# Tuning a minibinder against a cAMP-binding protein

The target is a Pseudomonadota protein of the group "cAMP-binding proteins - catabolite gene activator and regulatory subunit of cAMP-dependent protein kinases".

Target sequence: MLRQNHLLIALSEAAKKRLFGHMEWVALQQGEILYESTETISHIYFPVDSIISLHHVMGSGDSAEVSVVGNEGLADISLFLGVGSTFCRAVVQSAGRAYRIPRKLLQDEFNHHSELKILILRYIQALIIQMSQTSVCNRYHSILQQLCRCLLLSLDRLPGDQLTMTQKLISDMLGVRREGITEAAGILRRLGVIEYNRGHITVLDRNKLEHLSCECYAIFNQETERLRPR

Starting binder sequence: MEERLRELYRSREFDTLEELVFALARVVARFFAESIREAKERGEEFDRKEFYEGLYRSRDALLELLSEFWERQRRRR

The two are predicted to dock like this:
């Protein structure tokens, strides 16, 4: 069975029929920018086995991840409901598939049917909590802890124990210099937790990876689990 | 924390949902950071369970404020 998007699965059959003909099944590639921080969004993405990262881009050009969107959510809610551009860049963290739909059609559904409104508001609540945890993690936790969180969140959304992530992508996601990522990854490798080779990371000891992470991983995971359909 | 979220909402005009979302997230993040700092100043371990309970109590306030904002924006259109 295909592992589908949780918001779409939770819709009634009537809502699915209204929306189904307008959705596109698309392939997303790692590093692909779906929209830039100042752009008007034309489509909303519902990841299935892809991962989209929302980044705040600073004046220096450096960026930091503020939230991760997997199959529990959609990218992005801000322009979906508003009139202006987003404050975030949406970057594909992990290649995979997603459904996408024109923003105006989803906005019409949201405005006219309470079912979608409730689901999206619950997702936005979780997003606020996740964004706040990311902000704290970036300030108070070591690069090693942040790296462990990043790897665990990606691993939870993908089959197997292998991740396709470059040090550049991780550097952009965490908002730290590549030297810091190299050092932290070296620590994990020396501890036997991971092995890596040019953009491919294999997790050898998930339990130890969890022990080396911070409490932010548990909070992210708990909010994601709360959104799963029943 | 609930009072801070409600005071933020009352004290500012928000033009977009994204603007409100980021403002609310900053309030939650500050509360979390303050809790960690206070525990450290007292020489105590950060009480993760107590923080989680406080966070869960604030979830309903977040949903209320988001719902009020959406209804206000809908009427303005």
């Amino acid at each position: 069975m295909l592992r589908q998007n949780h918001l779409l699965i939770a819709l009634s059959e009537a809502a699915k029929k209204r929306l189904f003909g307008h959705m596109e099944w698309v392939a997303l590639q790692q590093g692909e920018i779906l929209y830039e921080s100042t752009e008007t969004i034309s489509h909303i993405y519902f990841p299935v086995d892809s991962i989209i990262s929302l980044h705040h881009v600073m004046g220096s050009g450096d960026s930091a991840e503020v939230s991760v969107v997997g199959n529990e959510g959609l990218a992005d809610i801000s322009l979906f409901l508003g009139v202006g551009s987003t404050f975030c860049r949406a970057v594909v963290q992990s290649a995979g598939r997603a459904y996408r739909i024109p923003r105006k059609l989803l906005q019409d559904e949201f405005n006219h049917h309470s079912e979608l409104k409730i689901l999206i508001l619950r997702y936005i609540q979780a997003l606020i909590i996740q964004m706040s945890q990311t902000s704290v993690c970036n300030r108070y936790h070591s690069i090693l802890q942040q790296l462990c969180r990043c790897l665990l969140l990606s691993l939870d959304r993908l089959p197997g124990d292998q991740l396709t992530m470059t040090q550049k992508l991780i550097s952009d996601m965490l908002g730290v210099r590549r030297e810091g990522i190299t050092e932290a990854a070296g620590i994990l490798r020396r501890l036997g937790v991971i092995e890596y080779n040019r953009g491919h990371i294999t997790v050898l000891d998930r339990n130890k990876l969890e022990h080396l992470s911070c409490e932010c991983y548990a909070i992210f995971n708990q909010e994601t689990e709360r959104l799963r359909p029943r | 924390m609930e009072e801070r979220l409600r005071e933020l909402y009352r004290s500012r005009e928000f033009d977009t949902l994204e603007e409100l979302v980021f403002a609310l997230a900053r309030v939650v993040a500050r509360f979390f950071a303050e809790s960690i700092r206070e525990a450290k100043e007292r020489g105590e371990e950060f009480d993760r369970k107590e923080f989680y309970e406080g966070l869960y109590r604030s979830r309903d306030a977040l949903l209320e404020l988001l719902s009020e904002f959406w209804e206000r924006q809908r009427r303005r259109r």

Every structure and every effect on binding described here is computed, not measured.

## The faces of helices 2 and 3

What does Val28Ile, in the binder's helix 2, do to the starting design?

Predicted affinity increases, and this variant becomes the running best. Both side chains rest against target Ser132. Isoleucine's extra carbon may fill the space better, though it finds no new partner.

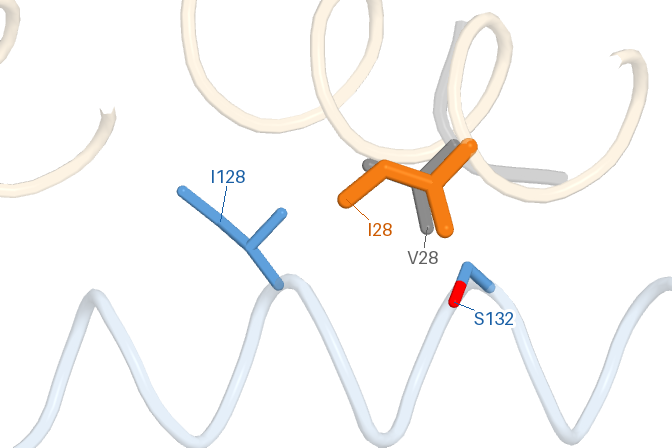
Val28Ile beside target Ile128 and Ser132, with the old side chain gray, the new one orange and target residues blue. Here and below, any dashes link polar atoms that lie close in one sampled model; the text counts only contacts that most of the models share.

How do Phe22Lys and Phe32Leu, both in helix 2, fare together?

The predicted effect is strongly negative, and neither is kept. Binder Phe22 had touched target Met131, and binder Phe32 had touched target Gln133 and Val136. The variant cannot be placed reliably, so blaming the lost rings or the new charge is conjecture.

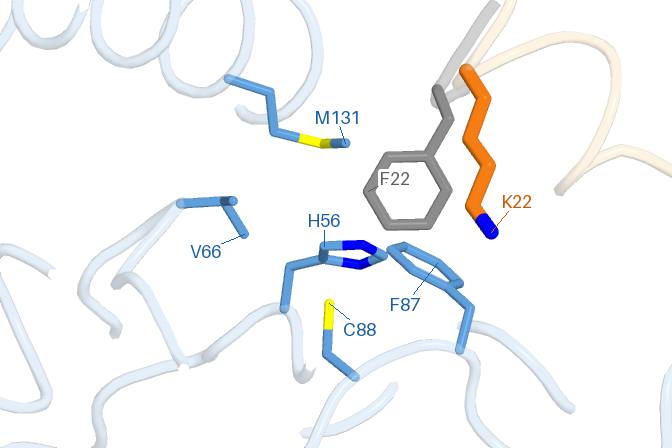
Phe22Lys with target Val66, Phe87, Cys88 and Met131.

What if Phe22Leu is paired with Arg59Met in helix 3?

This variant is inferior by the score and is dropped. It replaces the ring next to target Met131 and an arginine that lay along target Gln125, Ile129 and Arg226 while forming a salt bridge to Glu223. Methionine cannot make that bridge, but no dependable structure shows which change matters.

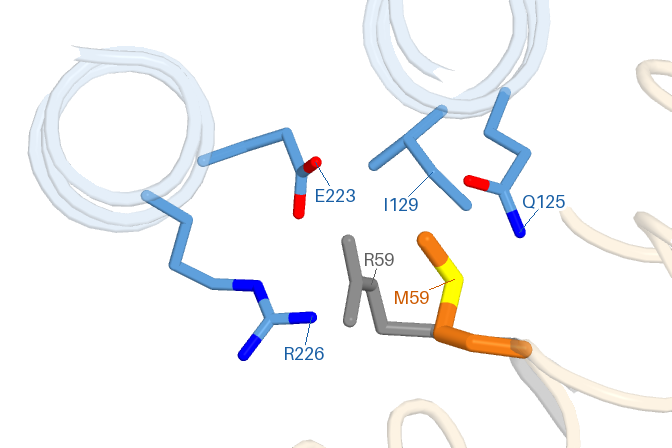
Arg59Met among target Gln125, Ile129, Glu223 and Arg226.

What follows from Arg48Val alone, in helix 3?

Predicted affinity decreases sharply, so binder Arg48 stays. It had lain against target Glu215, and with valine the binding arrangement is uncertain. A long, positive side chain probably suits this acidic neighbor better than a short, nonpolar one.

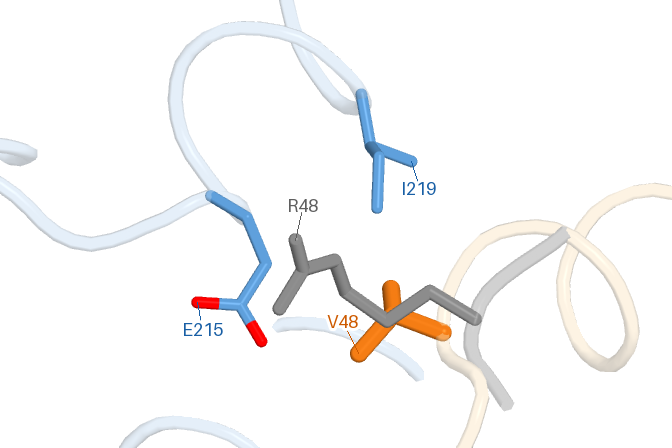
Arg48Val near target Glu215 and Ile219.

How does the design respond to Leu24Met in helix 2 with Leu62Ile in helix 3?

The predicted effect is positive, and both carry forward. Binder Met24 keeps leucine's contact with target Ile128, while binder Ile62 gives up that residue but holds target Gln125 and Ile129. Binder Glu19 and Ala25 also reach target Phe87 and Met131, respectively. The helices may settle more snugly, though neither change can be credited alone.

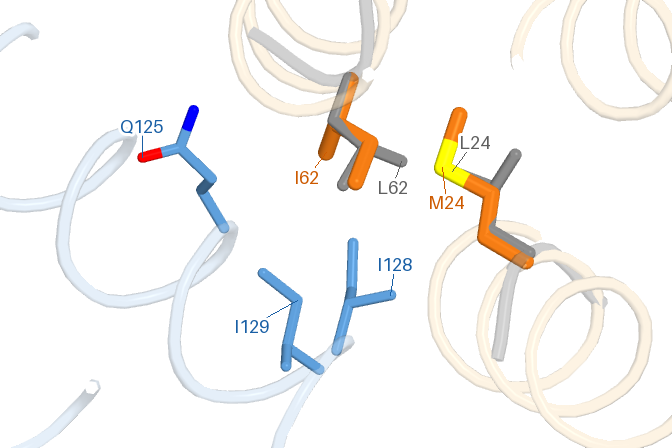
Leu62Ile and Leu24Met around target Gln125, Ile128 and Ile129.

## The start of helix 2 and the polar flanks

What happens with Glu18Gly and Phe22Gly, early in helix 2?

The variant is superior by the score and becomes the running best. Binder Glu18 had hydrogen-bonded to target Thr86 and the Phe87 backbone, but sat near the like charge of target Asp76. Binder Phe22 had touched target Val66, Phe87, Cys88 and Met131, whereas Gly22 has no lasting partner. The binder shifts, and its Gly18 forms a backbone-to-backbone hydrogen bond with target Leu81. That bond and reduced repulsion may outweigh the lost contacts.

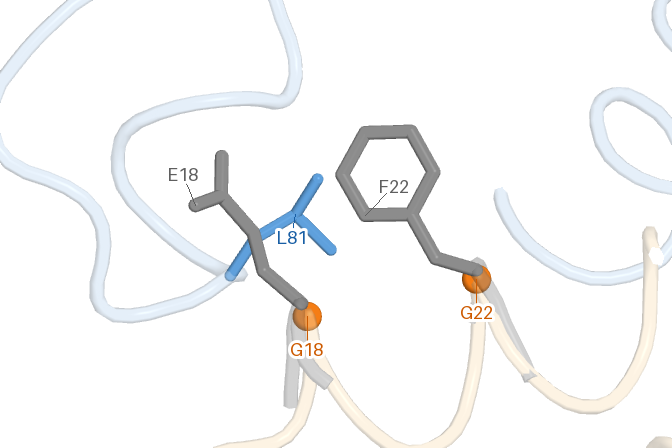
Glu18Gly and Phe22Gly near target Leu81, with the old binder laid onto the new pose.

What comes of Arg30Asp and Phe32Gln in helix 2, plus Leu63Gln in helix 3?

Predicted affinity increases, and all three are kept. Binder residue 32 leaves target Tyr140, stays on Val136 and gains a hydrogen bond to Gln133. Binder residue 63 trades target Leu121 and Arg122 for a hydrogen bond to Gln125, which loses its bond to the backbone of binder Arg59. Binder residue 30 has no stable contact in either form. Pairing amides with amides plausibly helps, but the contributions cannot be separated.

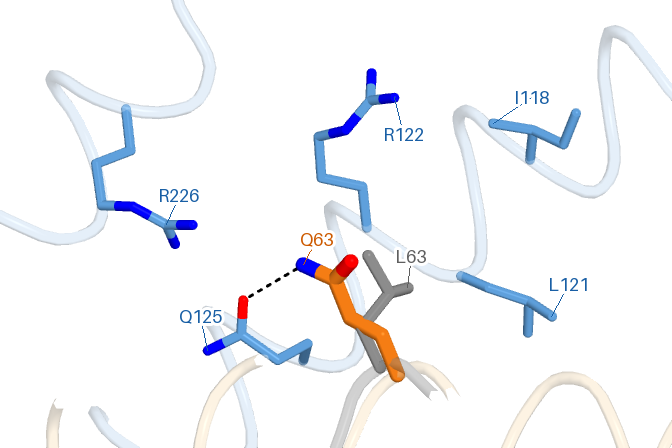
Leu63Gln with target Leu121, Arg122 and Gln125.

Where does Gly18Glu lead when combined with Tyr52Gly and Arg59Met in helix 3?

To a large decrease in predicted affinity, so the running best stands. Binder Gly18 had bonded to target Leu81, and binder Arg59 had paired with target Glu223. Binder Tyr52 had hydrogen-bonded to target Gln133 and leaned on Glu215 and Ile219. Glycine offers no such side chain and can weaken a helix, but without a trustworthy model of the complex the cause stays open.

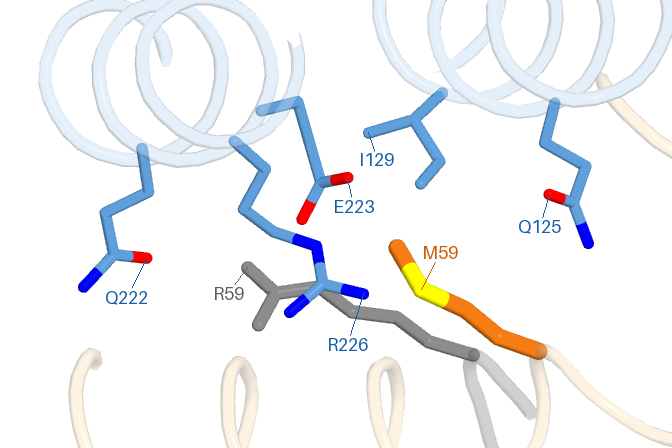
Arg59Met near target Gln125, Gln222, Glu223 and Arg226.

What is the effect of Gly22Phe and Arg37Glu, toward opposite ends of helix 2?

The predicted effect is positive, giving a new running best. Neither old residue engaged the target steadily. Now binder Phe22 nestles against target Leu81 and Met131, binder Val21 also reaches Leu81, and binder Glu37 hydrogen-bonds to target Tyr140. The ring may suit the shifted binder, although the gain could come from either change.

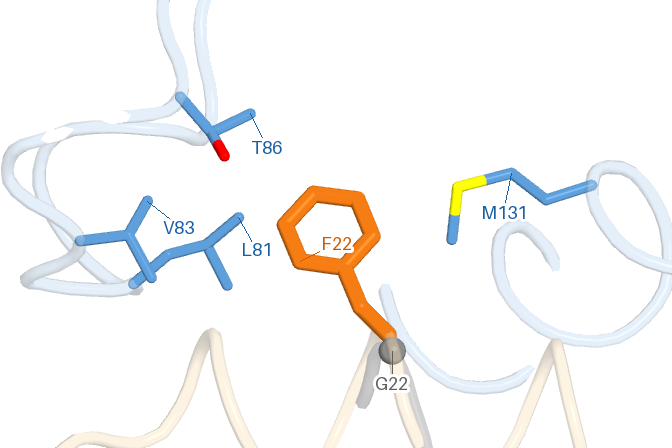
Gly22Phe with target Leu81, Val83, Thr86 and Met131.

## The ends of the interface and its nonpolar center

How do Gly18Asp and Ile62Leu compare with the running best?

They are about level by the score and are not adopted. Binder Asp18 exchanges the bond to target Leu81 for bonds to Thr86 and the Phe87 backbone, close to the target's negative Asp76. Binder Leu62 adds target Ile128 and Ile129 to its Gln125 contact, while binder Val21 loses target Leu81 and Ile124. Gains and losses may cancel.

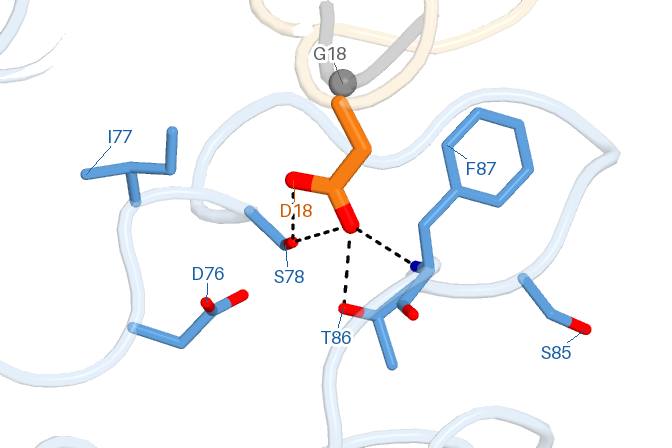
Gly18Asp near target Asp76, Thr86 and Phe87, with the old binder laid onto the new pose.

What do Arg26Glu and Ala33Ile do in helix 2?

Predicted affinity is essentially unchanged, and the running best remains. Binder residue 26 has no steady partner with either charge. Binder Ile33 keeps alanine's contact with target Tyr140 and extends to Arg139, with no evident benefit.

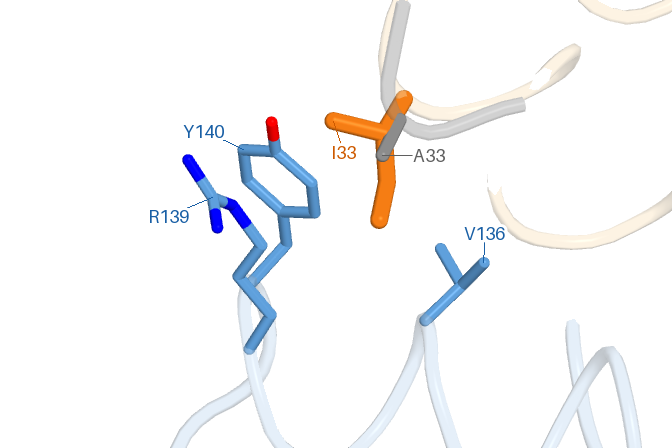
Ala33Ile beside target Val136, Arg139 and Tyr140.

And if Ala33Ile comes with Arg48Val?

Predicted affinity decreases, and the pair is set aside. Binder Ile33 behaves as before. Binder Val48 still touches target Glu215 but loses arginine's salt bridge, and binder Tyr52 moves its hydrogen bond from target Gln133 to Gln222. Arg48Val is the likelier cause, since it was also unfavorable alone.

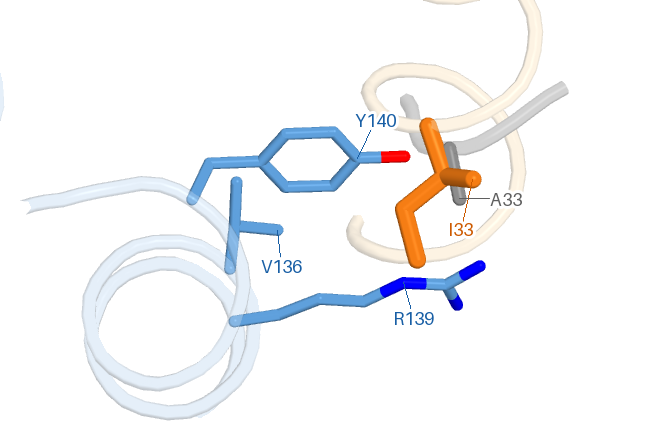
Ala33Ile with target Val136, Arg139 and Tyr140.

How does Gln73Met, late in helix 3, affect the design?

The predicted effect is neutral, and the change is not kept. Neither side chain holds on to the target. A salt bridge appears elsewhere, between binder Glu37 and target Arg139, without a discernible advantage.

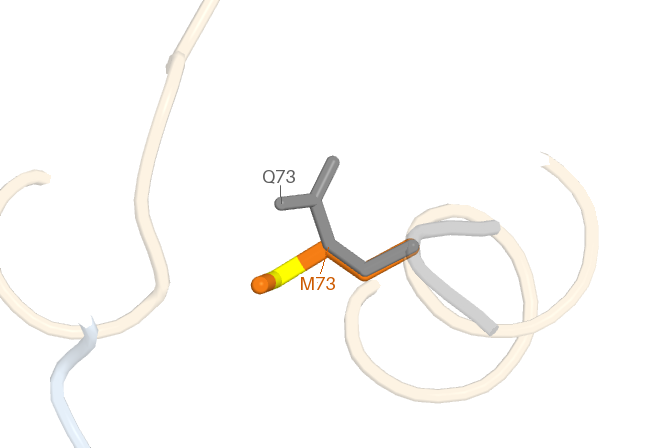
Gln73Met, with no target residue close enough to be drawn.

What results from Gly18Asp together with Trp70Leu in helix 3?

The variant roughly ties by the score, leaving the running best in place. Binder Asp18 again swaps target Leu81 for Thr86 and Phe87, near Asp76. Binder Trp70 had spanned target Phe110, Asn111 and Lys117, while leucine reaches only Phe110. The large ring's extra reach seems dispensable here.

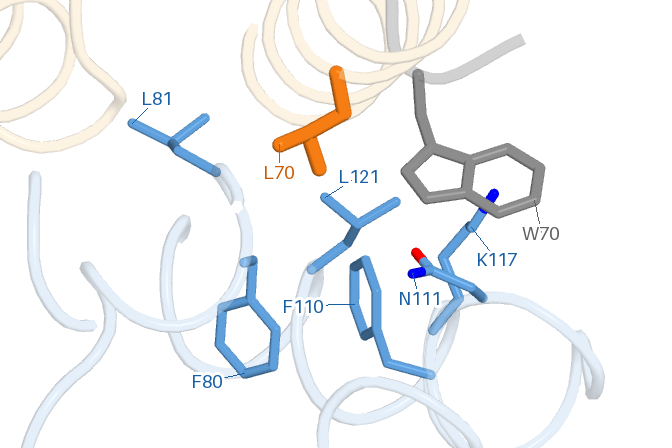
Trp70Leu with target Phe110, Asn111, Lys117 and Leu121.

What about Gly18Asp with Leu55Ile and Leu66Ile, both in helix 3?

This variant is far inferior by the score and is discarded. Binder Asp18 makes much the same exchange as before, and binder Ile55 keeps leucine's contact with target Ile129. Binder residue 66 retains target Leu121 but trades Gln125 and Ile128 for Ile124. Since Asp18 appeared in two neutral variants, suspicion falls on the isoleucines, whose branching next to the backbone may fit these helical sites poorly.

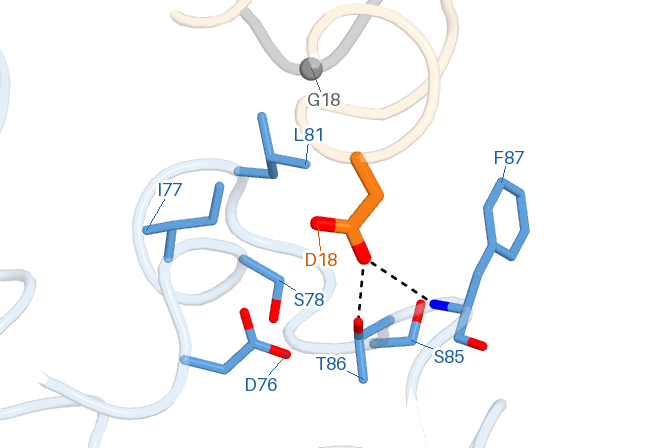
Gly18Asp with target Asp76, Leu81, Thr86 and Phe87.

How does Ile36Met in helix 2 combine with Trp70Leu?

Predicted affinity holds about steady, and neither change carries forward. Binder residue 36 rests on target Tyr140 either way. Binder Leu70 keeps target Phe110 and Lys117 and exchanges Asn111 for Leu121, while binder Glu37 loses its bond to target Tyr140. Both changed sites appear to tolerate another nonpolar side chain.

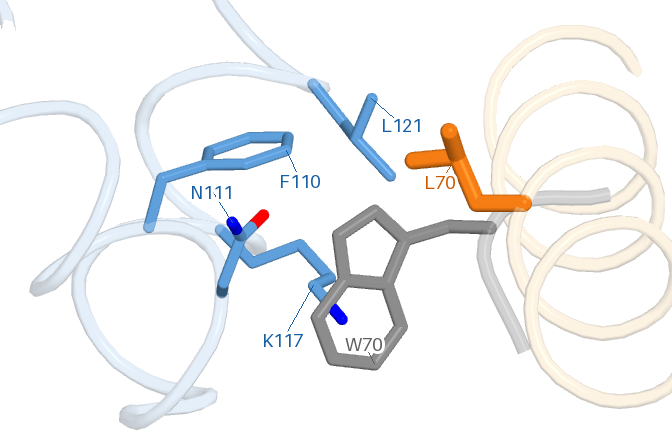
Trp70Leu beside target Phe110, Asn111, Lys117 and Leu121.

What happens when Gly18Asp, Ile36Met and Leu55Ile come together?

The predicted effect is negative, and the running best is retained. Binder Asp18 again leaves target Leu81 for Thr86 and Phe87, while binder residues 36 and 55 keep target Tyr140 and Ile129, respectively. Leu55Ile is common to both unfavorable Asp18 variants, but it is never tested alone, and its contacts do not explain the decline.

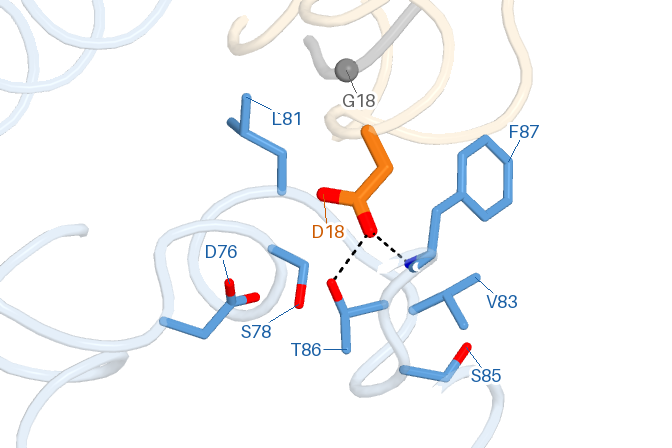
Gly18Asp near target Asp76, Ser78, Leu81, Thr86 and Phe87.

## The whole interface

The best design overall is the variant that introduces Gly22Phe and Arg37Glu, and it is far superior to the start by the score. It carries Glu18Gly, Leu24Met, Val28Ile, Arg30Asp, Phe32Gln, Arg37Glu, Leu62Ile and Leu63Gln, with the original Phe22 restored. Its interface is predicted with confidence.

Final binder sequence: MEERLRELYRSREFDTLGELVFAMARVIADFQAESIEEAKERGEEFDRKEFYEGLYRSRDAIQELLSEFWERQRRRR

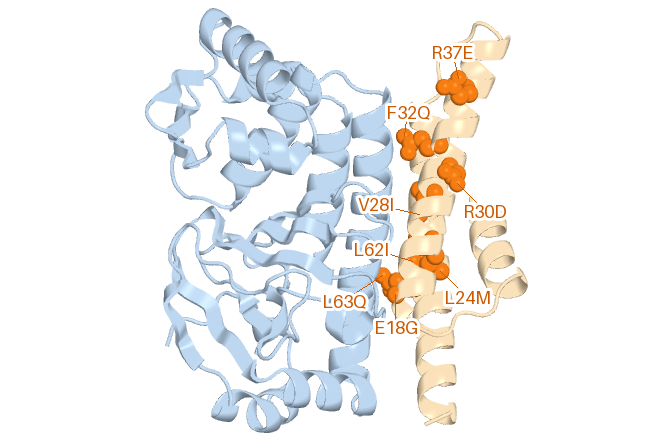
The final complex, with the target pale blue, the binder pale orange and side chains that differ from the start as orange spheres.

The predictions favor a nonpolar center. Binder Val21, Phe22, Met24 and Ala25 together cover target Leu81, Ile124, Ile128 and Met131, and binder Leu55 and Leu66 add target Ile129 and Leu121. Binder Ile28, against target Ser132, is the only improvement shown by a change made alone. At binder position 18, the predictions favor glycine bonded to target Leu81, and variants with aspartate at best draw level.

Around that center, they favor matched polar partners: binder Arg48 and Arg59 opposite target Glu215 and Glu223, binder Gln32 and Tyr52 bonded to target Gln133, binder Gln63 beside target Gln125, and binder Glu37 bonded to target Tyr140. Of these, only Arg48 is tested in isolation.

The predictions argue most directly against valine at binder position 48. More tentatively, because the changes come in groups, they disfavor methionine at 59, glycine at 52, isoleucine at 55 or 66, lysine or leucine at 22, and leucine at 32. Binder positions 33, 36 and 70 appear to accept the other nonpolar side chains tried, with no predicted gain.